# A nanobody against a Francisella 25-like lysozyme family protein

The target was a 25-like lysozyme family protein from *Francisella philomiragia*, or possibly one domain of it.

Target sequence: MAYDRETGKQINDYIANIKQQITEILQTPKTTRLKNRKYGCELYKLIDKPINEQLKREVVRIVYEAIVEQLSQVKVLQVLVEVEFGKLVIHIEFEVNNQIDNTDVAIGNIYG

The binder was a 112-residue nanobody.

Starting sequence: EVQLVESGGGLVQAGGSLRLSCVASGITSDLDYMAWYRQPPGNERDWVATIVLDYTFYADSVKGRFTVSRDNAKNTLYLQMNSLEPEDTATYYCWDLLRGIWGQGTLVTVSS

Backbone model:
């Protein structure tokens, strides 16, 4: 017999795991030697580029593609980008298992 | 300078079909990163469908009945809505995922 409190804990642990996977994908430099392997992303290449709206759109594109390709269970609803002190702060709103949640990922301090 | 204009809404009987269009002006190659939302009367905007490159995603409530597609030659995003139900009554909006801009909306009313 299932317990409601156990179901709630299992859902929260699952969401926390999804947030961790998103963070790891976005903070991991992609290795290009394996053309059919796509773990990670190329956000690290943008850290030293000029800050403008084109950069922000490119960040959003990279984030959507990385998540779509690597976390098919996650439906990304919104991505917002802020740039502070030489790092990108990426806010991601997503849906998984009919639950909406969000997470922030900082890129830049991780490669320093 | 990018503007999104939705059309194709109207009154339809339950079980019917409509095709919504979202025409992008200001020329963009980014119709590959678009979504549809809807706002039922008196309620918040709800996510309906997303298209990112060749990937499509649907809210569970519309899966199997709605299809998102695009025609880049016409700068137009489509939402084909089949087997419409009164609960589909809403103002439908297209959303540019990269720029974070909304269209003006088109009203769909499904009568029983």
């Amino acid at each position: 017999m299932a317990y409601d409190r156990e179901t709630g804990k299992q859902i929260n642990d699952y969401i926390a795991n999804i947030k961790q996977q998103i963070t790891e994908i976005l903070q991991t430099p992609k290795t290009t030697r394996l053309k059919n392997r796509k773990y990670g992303c190329e956000l690290y290449k943008l850290i030293d580029k000029p800050i403008n709206e084109q950069l922000k759109r490119e960040v959003v594109r990279i984030v959507y593609e990385a998540i779509v390709e690597q976390l098919s269970q996650v439906k990304v609803l919104q991505v917002l980008v802020e740039v502070e002190f030489g790092k990108l702060v990426i806010h991601i709103e997503f849906e998984v298992n009919n639950q909406i949640d969000n997470t922030d990922v900082a890129i830049g301090n991780i490669y320093g | 300078e990018v503007q999104l204009v939705e059309s194709g809404g109207g009154l339809v009987q339950a079980g019917g079909s409509l095709r919504l269009s979202c025409v992008a002006s200001g020329i963009t190659s980014d119709l590959d990163y678009m979504a549809w939302y809807r706002q039922p009367p008196g309620n918040e905007r709800d996510w309906v469908a997303t298209i990112v490159l060749d990937y499509t995603f649907y809210a569970d409530s519309v899966k199997g009945r709605f299809t998102v597609s695009r025609d880049n030659a016409k700068n137009t995003l489509y939402l084909q809505m089949n087997s419409l139900e009164p609960e589909d009554t809403a103002t439908y909006y297209c959303w540019d995922l990269l720029r974070g801009i909304w269209g003006q909306g088109t009203l769909v009313t499904v009568s029983s």

Residues are numbered sequentially along each chain, not by an antibody scheme. All structures and binding outcomes here were computed, and none was measured.

The site combined a helical face, running from Arg57 to Glu69 of the target, with neighbouring strand residues such as Lys75 and Leu77. The nanobody's three binding loops, CDR1 to CDR3, covered the helical face, while its framework met the strand. Each mutant was made from, and compared with, the best design so far, called the parent.

## The CDR3 and CDR1 loops

Arg99Lys, in CDR3, was predicted to weaken binding. The binder's Arg99 had rested against the target's Arg57, putting two positive charges close together. Lysine kept that charge, and the mutant could not be placed on the target with confidence. The contacts did not explain why it fared worse than arginine.

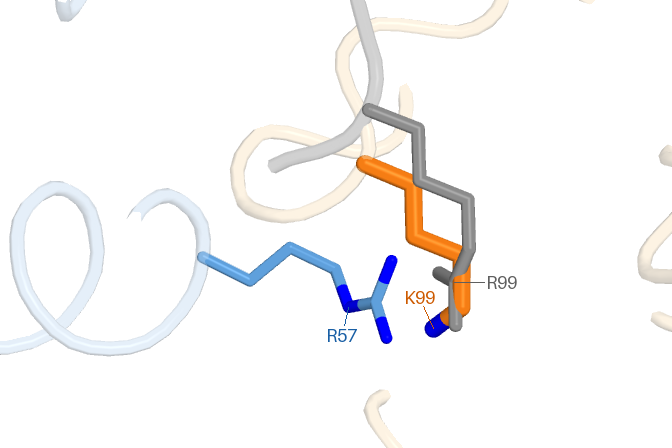
Arg99Lys near the target's Arg57, with the old side chain in gray, the new one in orange and target residues in blue. Only one of the repeated predictions is pictured each time, with dashes for its possible hydrogen bonds; the description keeps to bonds found in a majority of the models.

Thr28Asn, in CDR1, was also predicted to weaken binding. Thr28 had made no consistent contact with the target, and the mutant gave no reliable complex, so the cause was unclear.

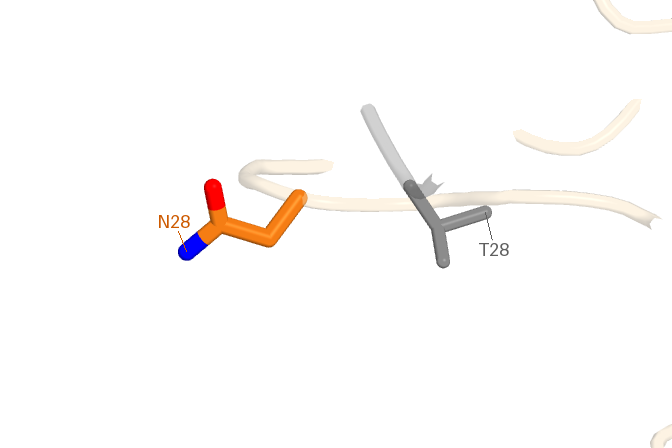
Thr28Asn overlaid on the parent's pose, with no target residue close enough to draw.

Thr28Asn together with Gly100Asp in CDR3 was predicted to strengthen binding greatly. Neither position touched the target consistently, before or after. The poor showing of Thr28Asn alone pointed toward Asp100, although that change was never tested by itself. It may have restrained the loop or offset nearby positive charge. This double mutant became the parent.

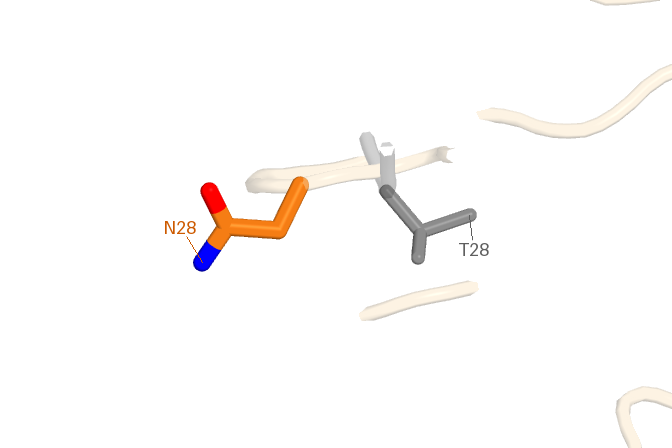
Thr28Asn in the double mutant, with no target residue close enough to draw.

## CDR2 and CDR3 along the helical face

For Leu53Asp, in CDR2, the prediction was much weaker binding. Leu53 had packed against the target's Glu65, and no dependable pose emerged with aspartate. A glutamate has a nonpolar stem that leucine can cover. Aspartate probably lost that packing while bringing a negative charge toward an acidic patch.

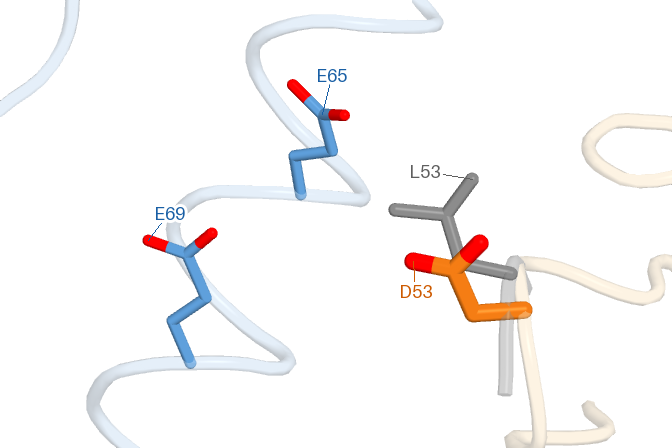
Leu53Asp beside the target's Glu65 and Glu69.

Phe57Asp in CDR2, combined with Trp95Ile in CDR3, was predicted to weaken binding sharply. In the parent, Phe57 lay against the target's Val68 and Lys75, and Trp95 against its Gln78. The mutant's placement was uncertain. Two broad aromatic surfaces had been removed at once, so neither change could be singled out.

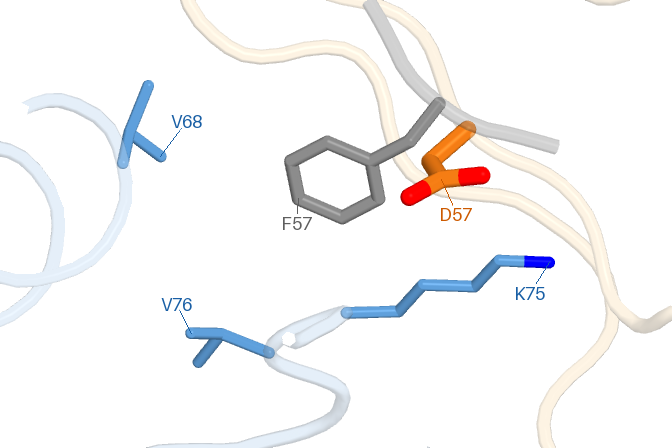
Phe57Asp with the target's Val68, Lys75 and Val76.

Leu98Tyr, in CDR3, brought a large predicted weakening of binding. Leu98 had nestled against the target's Val60 and Arg61, whereas the tyrosine mutant had no convincing pose. A long, rigid ring probably fitted poorly where a compact, branched side chain had sat.

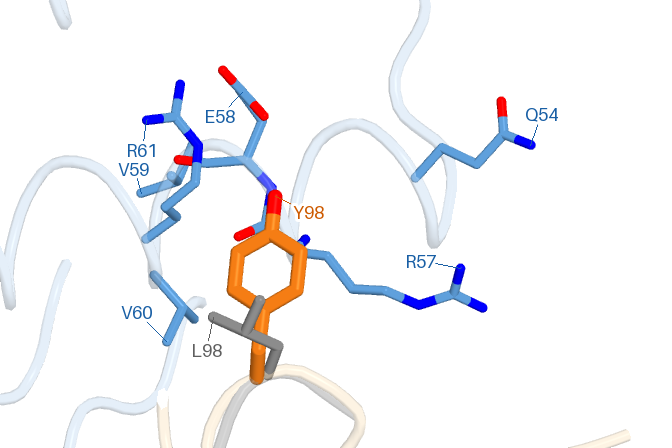
Leu98Tyr overlaid on the parent's pose, with target residues including Arg57, Val60 and Arg61.

Arg99Ser was predicted to strengthen binding. Serine made no lasting contact of its own, but the like-charge pairing with the target's Arg57 disappeared, and the binder's Leu98 now packed against that arginine. Relief of repulsion was a plausible reason, consistent with positively charged lysine having brought no benefit. Ser99 joined Asn28 and Asp100 in the new parent.

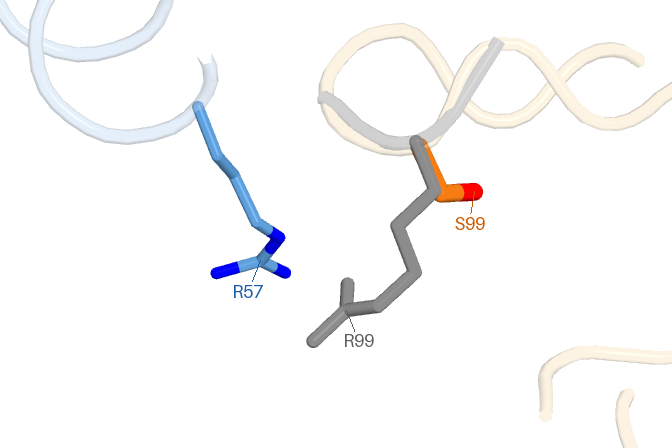
Arg99Ser near the target's Arg57.

With Leu53His, binding was predicted to weaken severely. The leucine's contact with the target's Glu65 gave way to a complex that could not be modelled reliably. Histidine and aspartate differ in charge and shape, but both are more polar than leucine, which suggested that nonpolar packing mattered here.

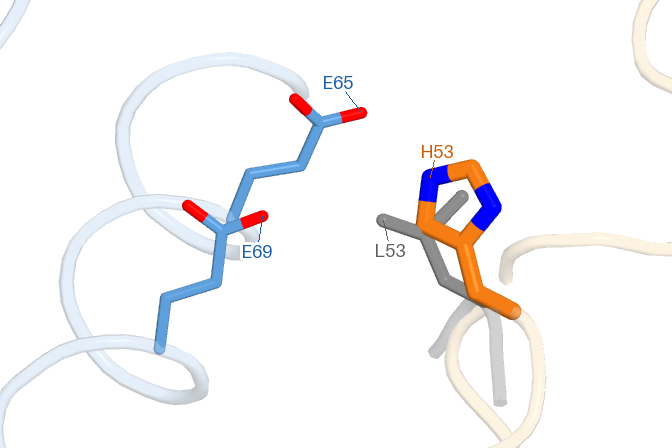
Leu53His overlaid on the parent's pose, beside the target's Glu65 and Glu69.

The CDR2 pair Tyr55Ser and Phe57Lys was predicted to weaken binding substantially. Tyr55 had covered the target's Val68 and Glu69, while serine only grazed Val68. The binder's Lys57 still packed against the target's Lys75 and added hydrogen bonds to the backbone of Ser72 and Val74, but it lost the phenylalanine's contact with Val68. The new bonds apparently could not repay the loss of aromatic cover, though each change's share was unknown.

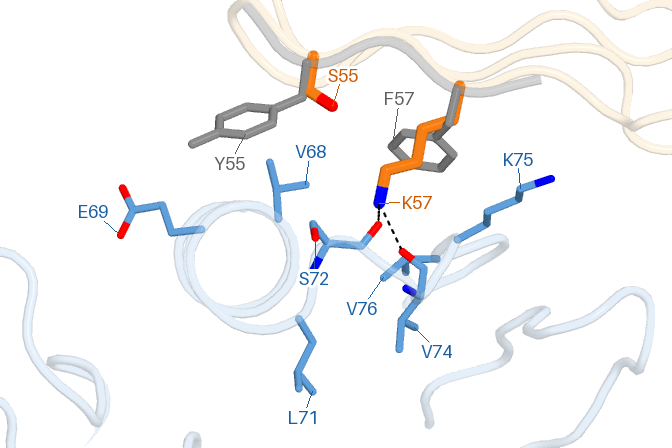
Tyr55Ser and Phe57Lys with target residues including Val68, Glu69, Ser72, Val74 and Lys75.

## Around the target's Arg61, Tyr64 and Glu65

Tyr33Phe, in CDR1, was predicted to weaken binding greatly. Tyr33 had packed against the target's Arg61 and Glu65 and formed a hydrogen bond to Glu65. Phenylalanine kept the ring, yet no trustworthy pose was found. Since only the hydroxyl had been removed, its hydrogen bond was the likely reason.

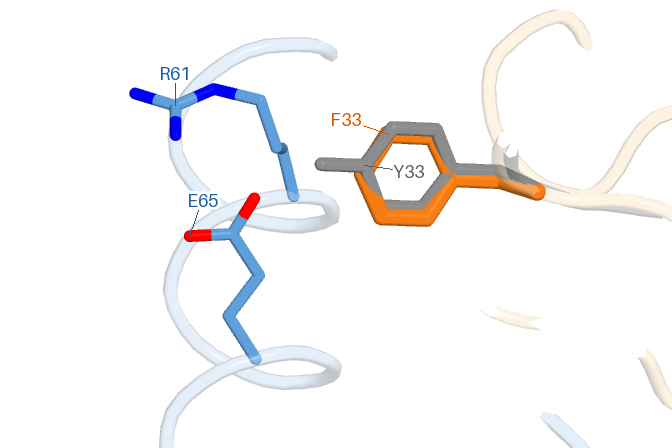
Tyr33Phe overlaid on the parent's pose, with the target's Arg61 and Glu65.

Asn28Thr with Val52Ile in CDR2 left predicted binding about the same. Position 28 still had no regular contact, and isoleucine packed against the target's Tyr64 and Val68 as valine had. The binder's Leu98 lost its contact with the target's Arg57. The parent was kept.

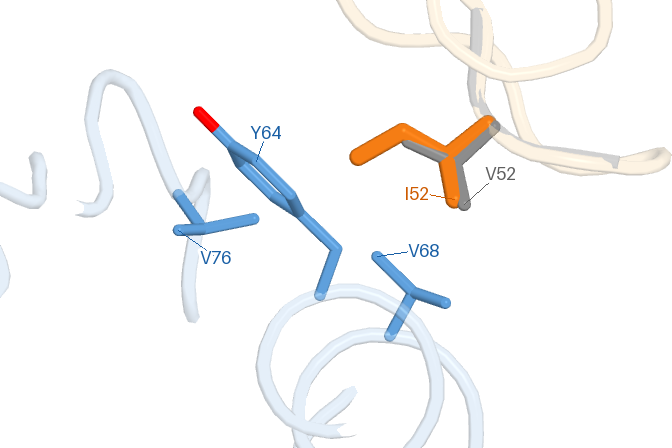
Val52Ile in the double mutant, with the target's Tyr64, Val68 and Val76.

Much weaker binding was predicted for Leu98Phe. In this parent, Leu98 touched the target's Arg57, Val60 and Arg61, and the mutant had no well-defined placement. Phenylalanine is hydrophobic and lacks tyrosine's hydroxyl, so the trouble with both probably lay in the ring's size and shape.

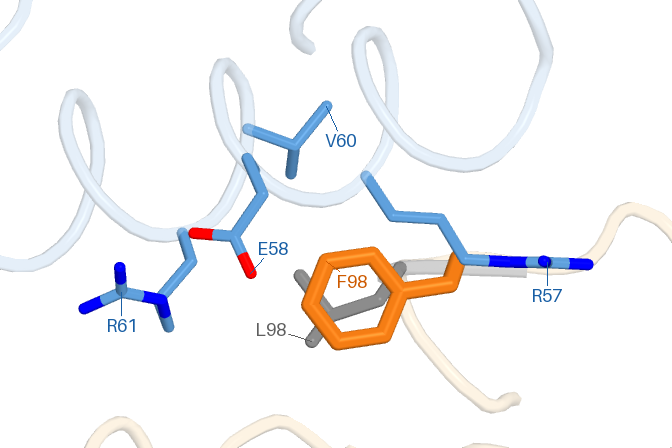
Leu98Phe with the target's Arg57, Glu58, Val60 and Arg61.

Leu97Pro, also in CDR3, was predicted to weaken binding markedly. Leu97 had leaned on the target's Tyr64, and the proline mutant gave no reliable complex. Proline has less reach and restricts the backbone, so it may have both lost that contact and displaced the neighbouring Leu98.

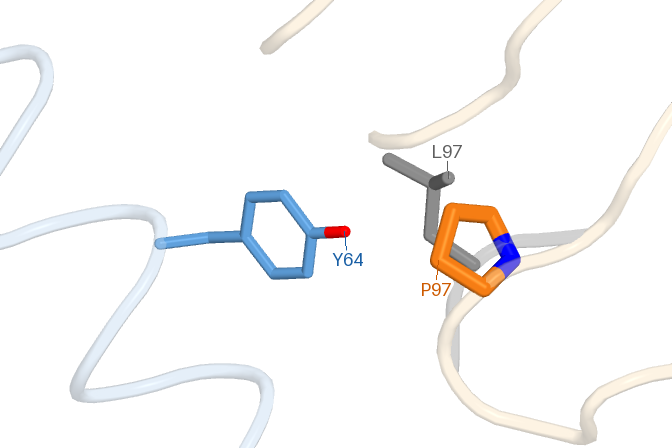
Leu97Pro overlaid on the parent's pose, beside the target's Tyr64.

## CDR2 at the target's strand

Tyr58Leu was predicted to weaken binding. The binder's Tyr58 had made a backbone hydrogen bond to the target's Lys75, which Leu58 only brushed. Leucine has the same backbone groups, so the effect was presumably indirect, with the tyrosine side chain helping to hold this segment in position.

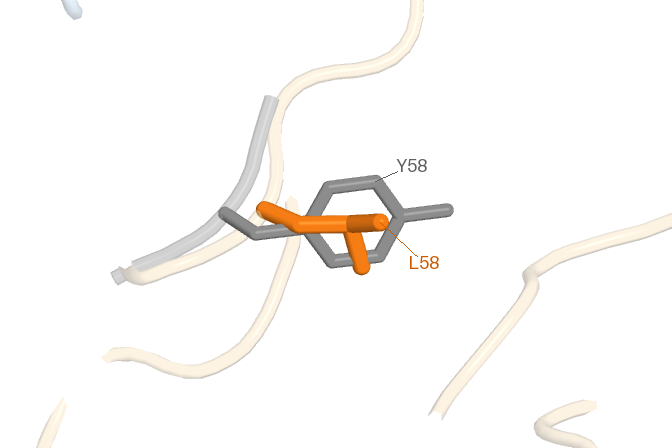
Tyr58Leu, with no target residue close enough to draw.

Pairing Tyr58Asn with Leu98Phe was predicted to weaken binding heavily. The changes involved both the binder's backbone bond to Lys75 and its packing against Arg57, Val60 and Arg61, and the resulting pose was unreliable. Leu98Phe had caused a large predicted loss alone, so this mutant revealed little about Asn58.

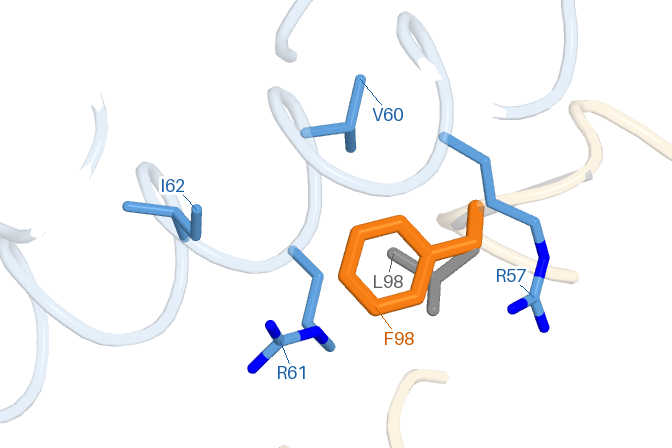
Leu98Phe in the double mutant, overlaid on the parent's pose, with the target's Arg57, Val60, Arg61 and Ile62.

## CDR2 and CDR3 around the target's Tyr64 and Val60

Val52Ile alone made no appreciable difference to predicted binding, and the parent was retained. Isoleucine preserved the contacts with the target's Tyr64 and Val68, while the binder's Leu98 again lost touch with Arg57. There seemed to be room for an extra methylene, but no reward for it. The similar result with and without Asn28Thr also suggested that position 28 mattered little in this parent.

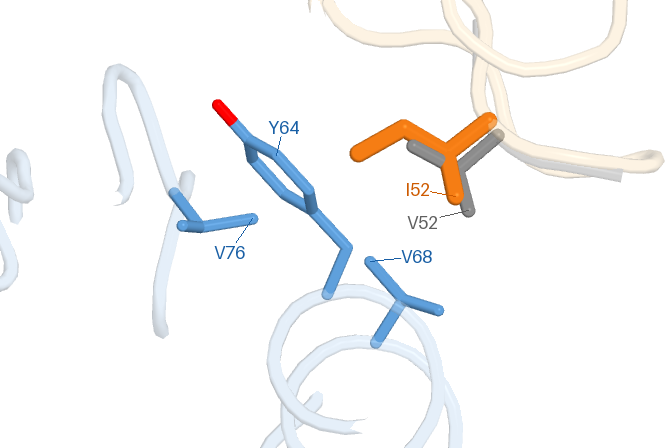
Val52Ile with the target's Tyr64, Val68 and Val76.

Val52Leu plus Leu97His was predicted to weaken binding greatly. The nanobody adopted a different pose, in which Leu52 met the target's Val60, Arg61 and Tyr64 instead of Tyr64 and Val68. His97 gave up the leucine's packing against Tyr64 and made only glancing contact with Glu65. Both original residues had touched Tyr64, so either change, or both, could have driven the shift.

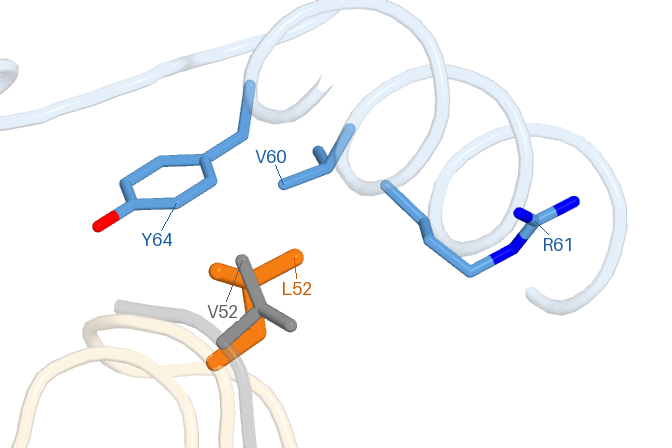
Val52Leu with the target's Val60, Arg61 and Tyr64, the parent being overlaid on the mutant's pose.

For Val52Tyr, the predicted weakening of binding was large. Valine had fitted against the target's Tyr64 and Val68, but the tyrosine mutant could not be positioned with confidence. A space that accepted isoleucine was probably too small for an aromatic ring.

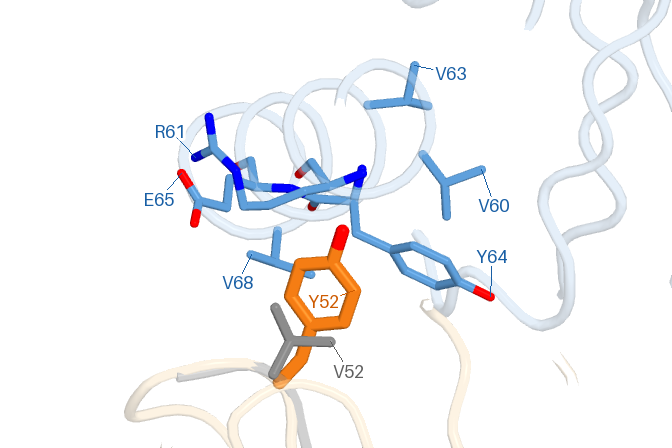
Val52Tyr overlaid on the parent's pose, with target residues including Tyr64, Glu65 and Val68.

Leu98Gln was predicted to weaken binding severely. No credible pose replaced the leucine's packing against the target's Arg57, Val60 and Arg61. Glutamine is close to leucine in size but polar. Together with the aromatic mutants, this suggested that the position needed both a compact shape and a nonpolar surface.

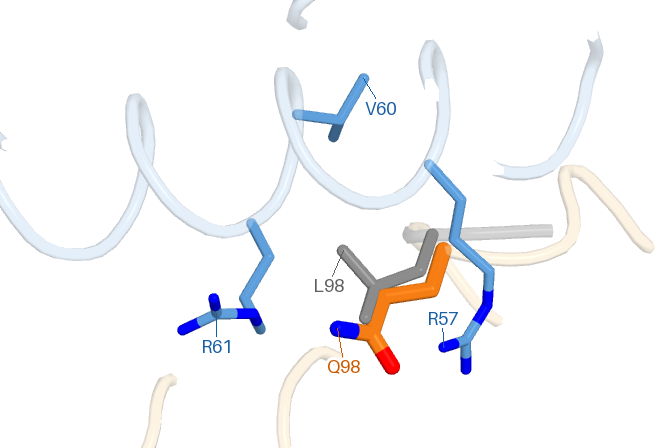
Leu98Gln overlaid on the parent's pose, with the target's Arg57, Val60 and Arg61.

## The whole interface

The best design carried Thr28Asn, Arg99Ser and Gly100Asp. It was predicted to bind far more strongly than the starting nanobody, and its interface was modelled with confidence.

Final sequence: EVQLVESGGGLVQAGGSLRLSCVASGINSDLDYMAWYRQPPGNERDWVATIVLDYTFYADSVKGRFTVSRDNAKNTLYLQMNSLEPEDTATYYCWDLLSDIWGQGTLVTVSS

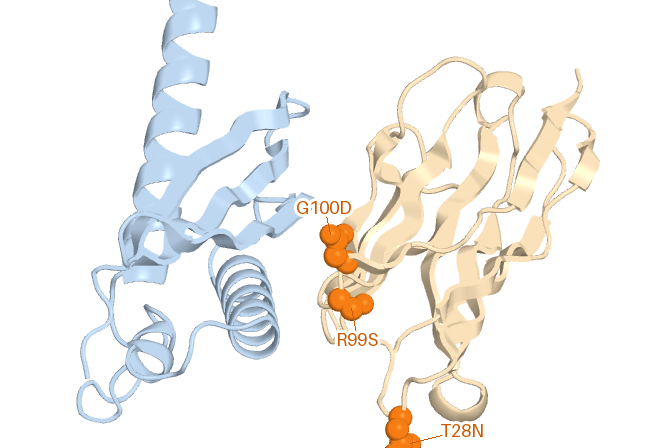
The final complex, with the target in pale blue, the binder in pale orange and the side chains that differ from the start as orange spheres.

On the helical face, the predictions favored closely fitted nonpolar side chains from the binder: Leu98 against Arg57, Val60 and Arg61, Leu97 against Tyr64, Leu53 against Glu65, and valine or isoleucine at 52 against Tyr64 and Val68. They also favored Tyr33, with its hydroxyl bonded to the target's Glu65, and Tyr58 at the strand. The binder's aromatic Tyr55, Phe57 and Trp95 appeared worth keeping, although they were changed only in pairs.

The binder's framework contacts were never varied. Its Tyr37 bonded to the backbone of Leu77, its Trp47 packed against Lys75 and Leu77, and its Asp60 formed a salt bridge with Lys75 and a hydrogen bond to the target's Asn98.

The predictions disfavored rings at binder positions 52 and 98, polar replacements at 53 and 98, and proline at 97. Near the target's Arg57, they favored small, neutral Ser99 over a positive side chain, probably helped by Asp100. The predicted gains came from positions that ended with no consistent target contact, while the close-packed residues were best left as they were.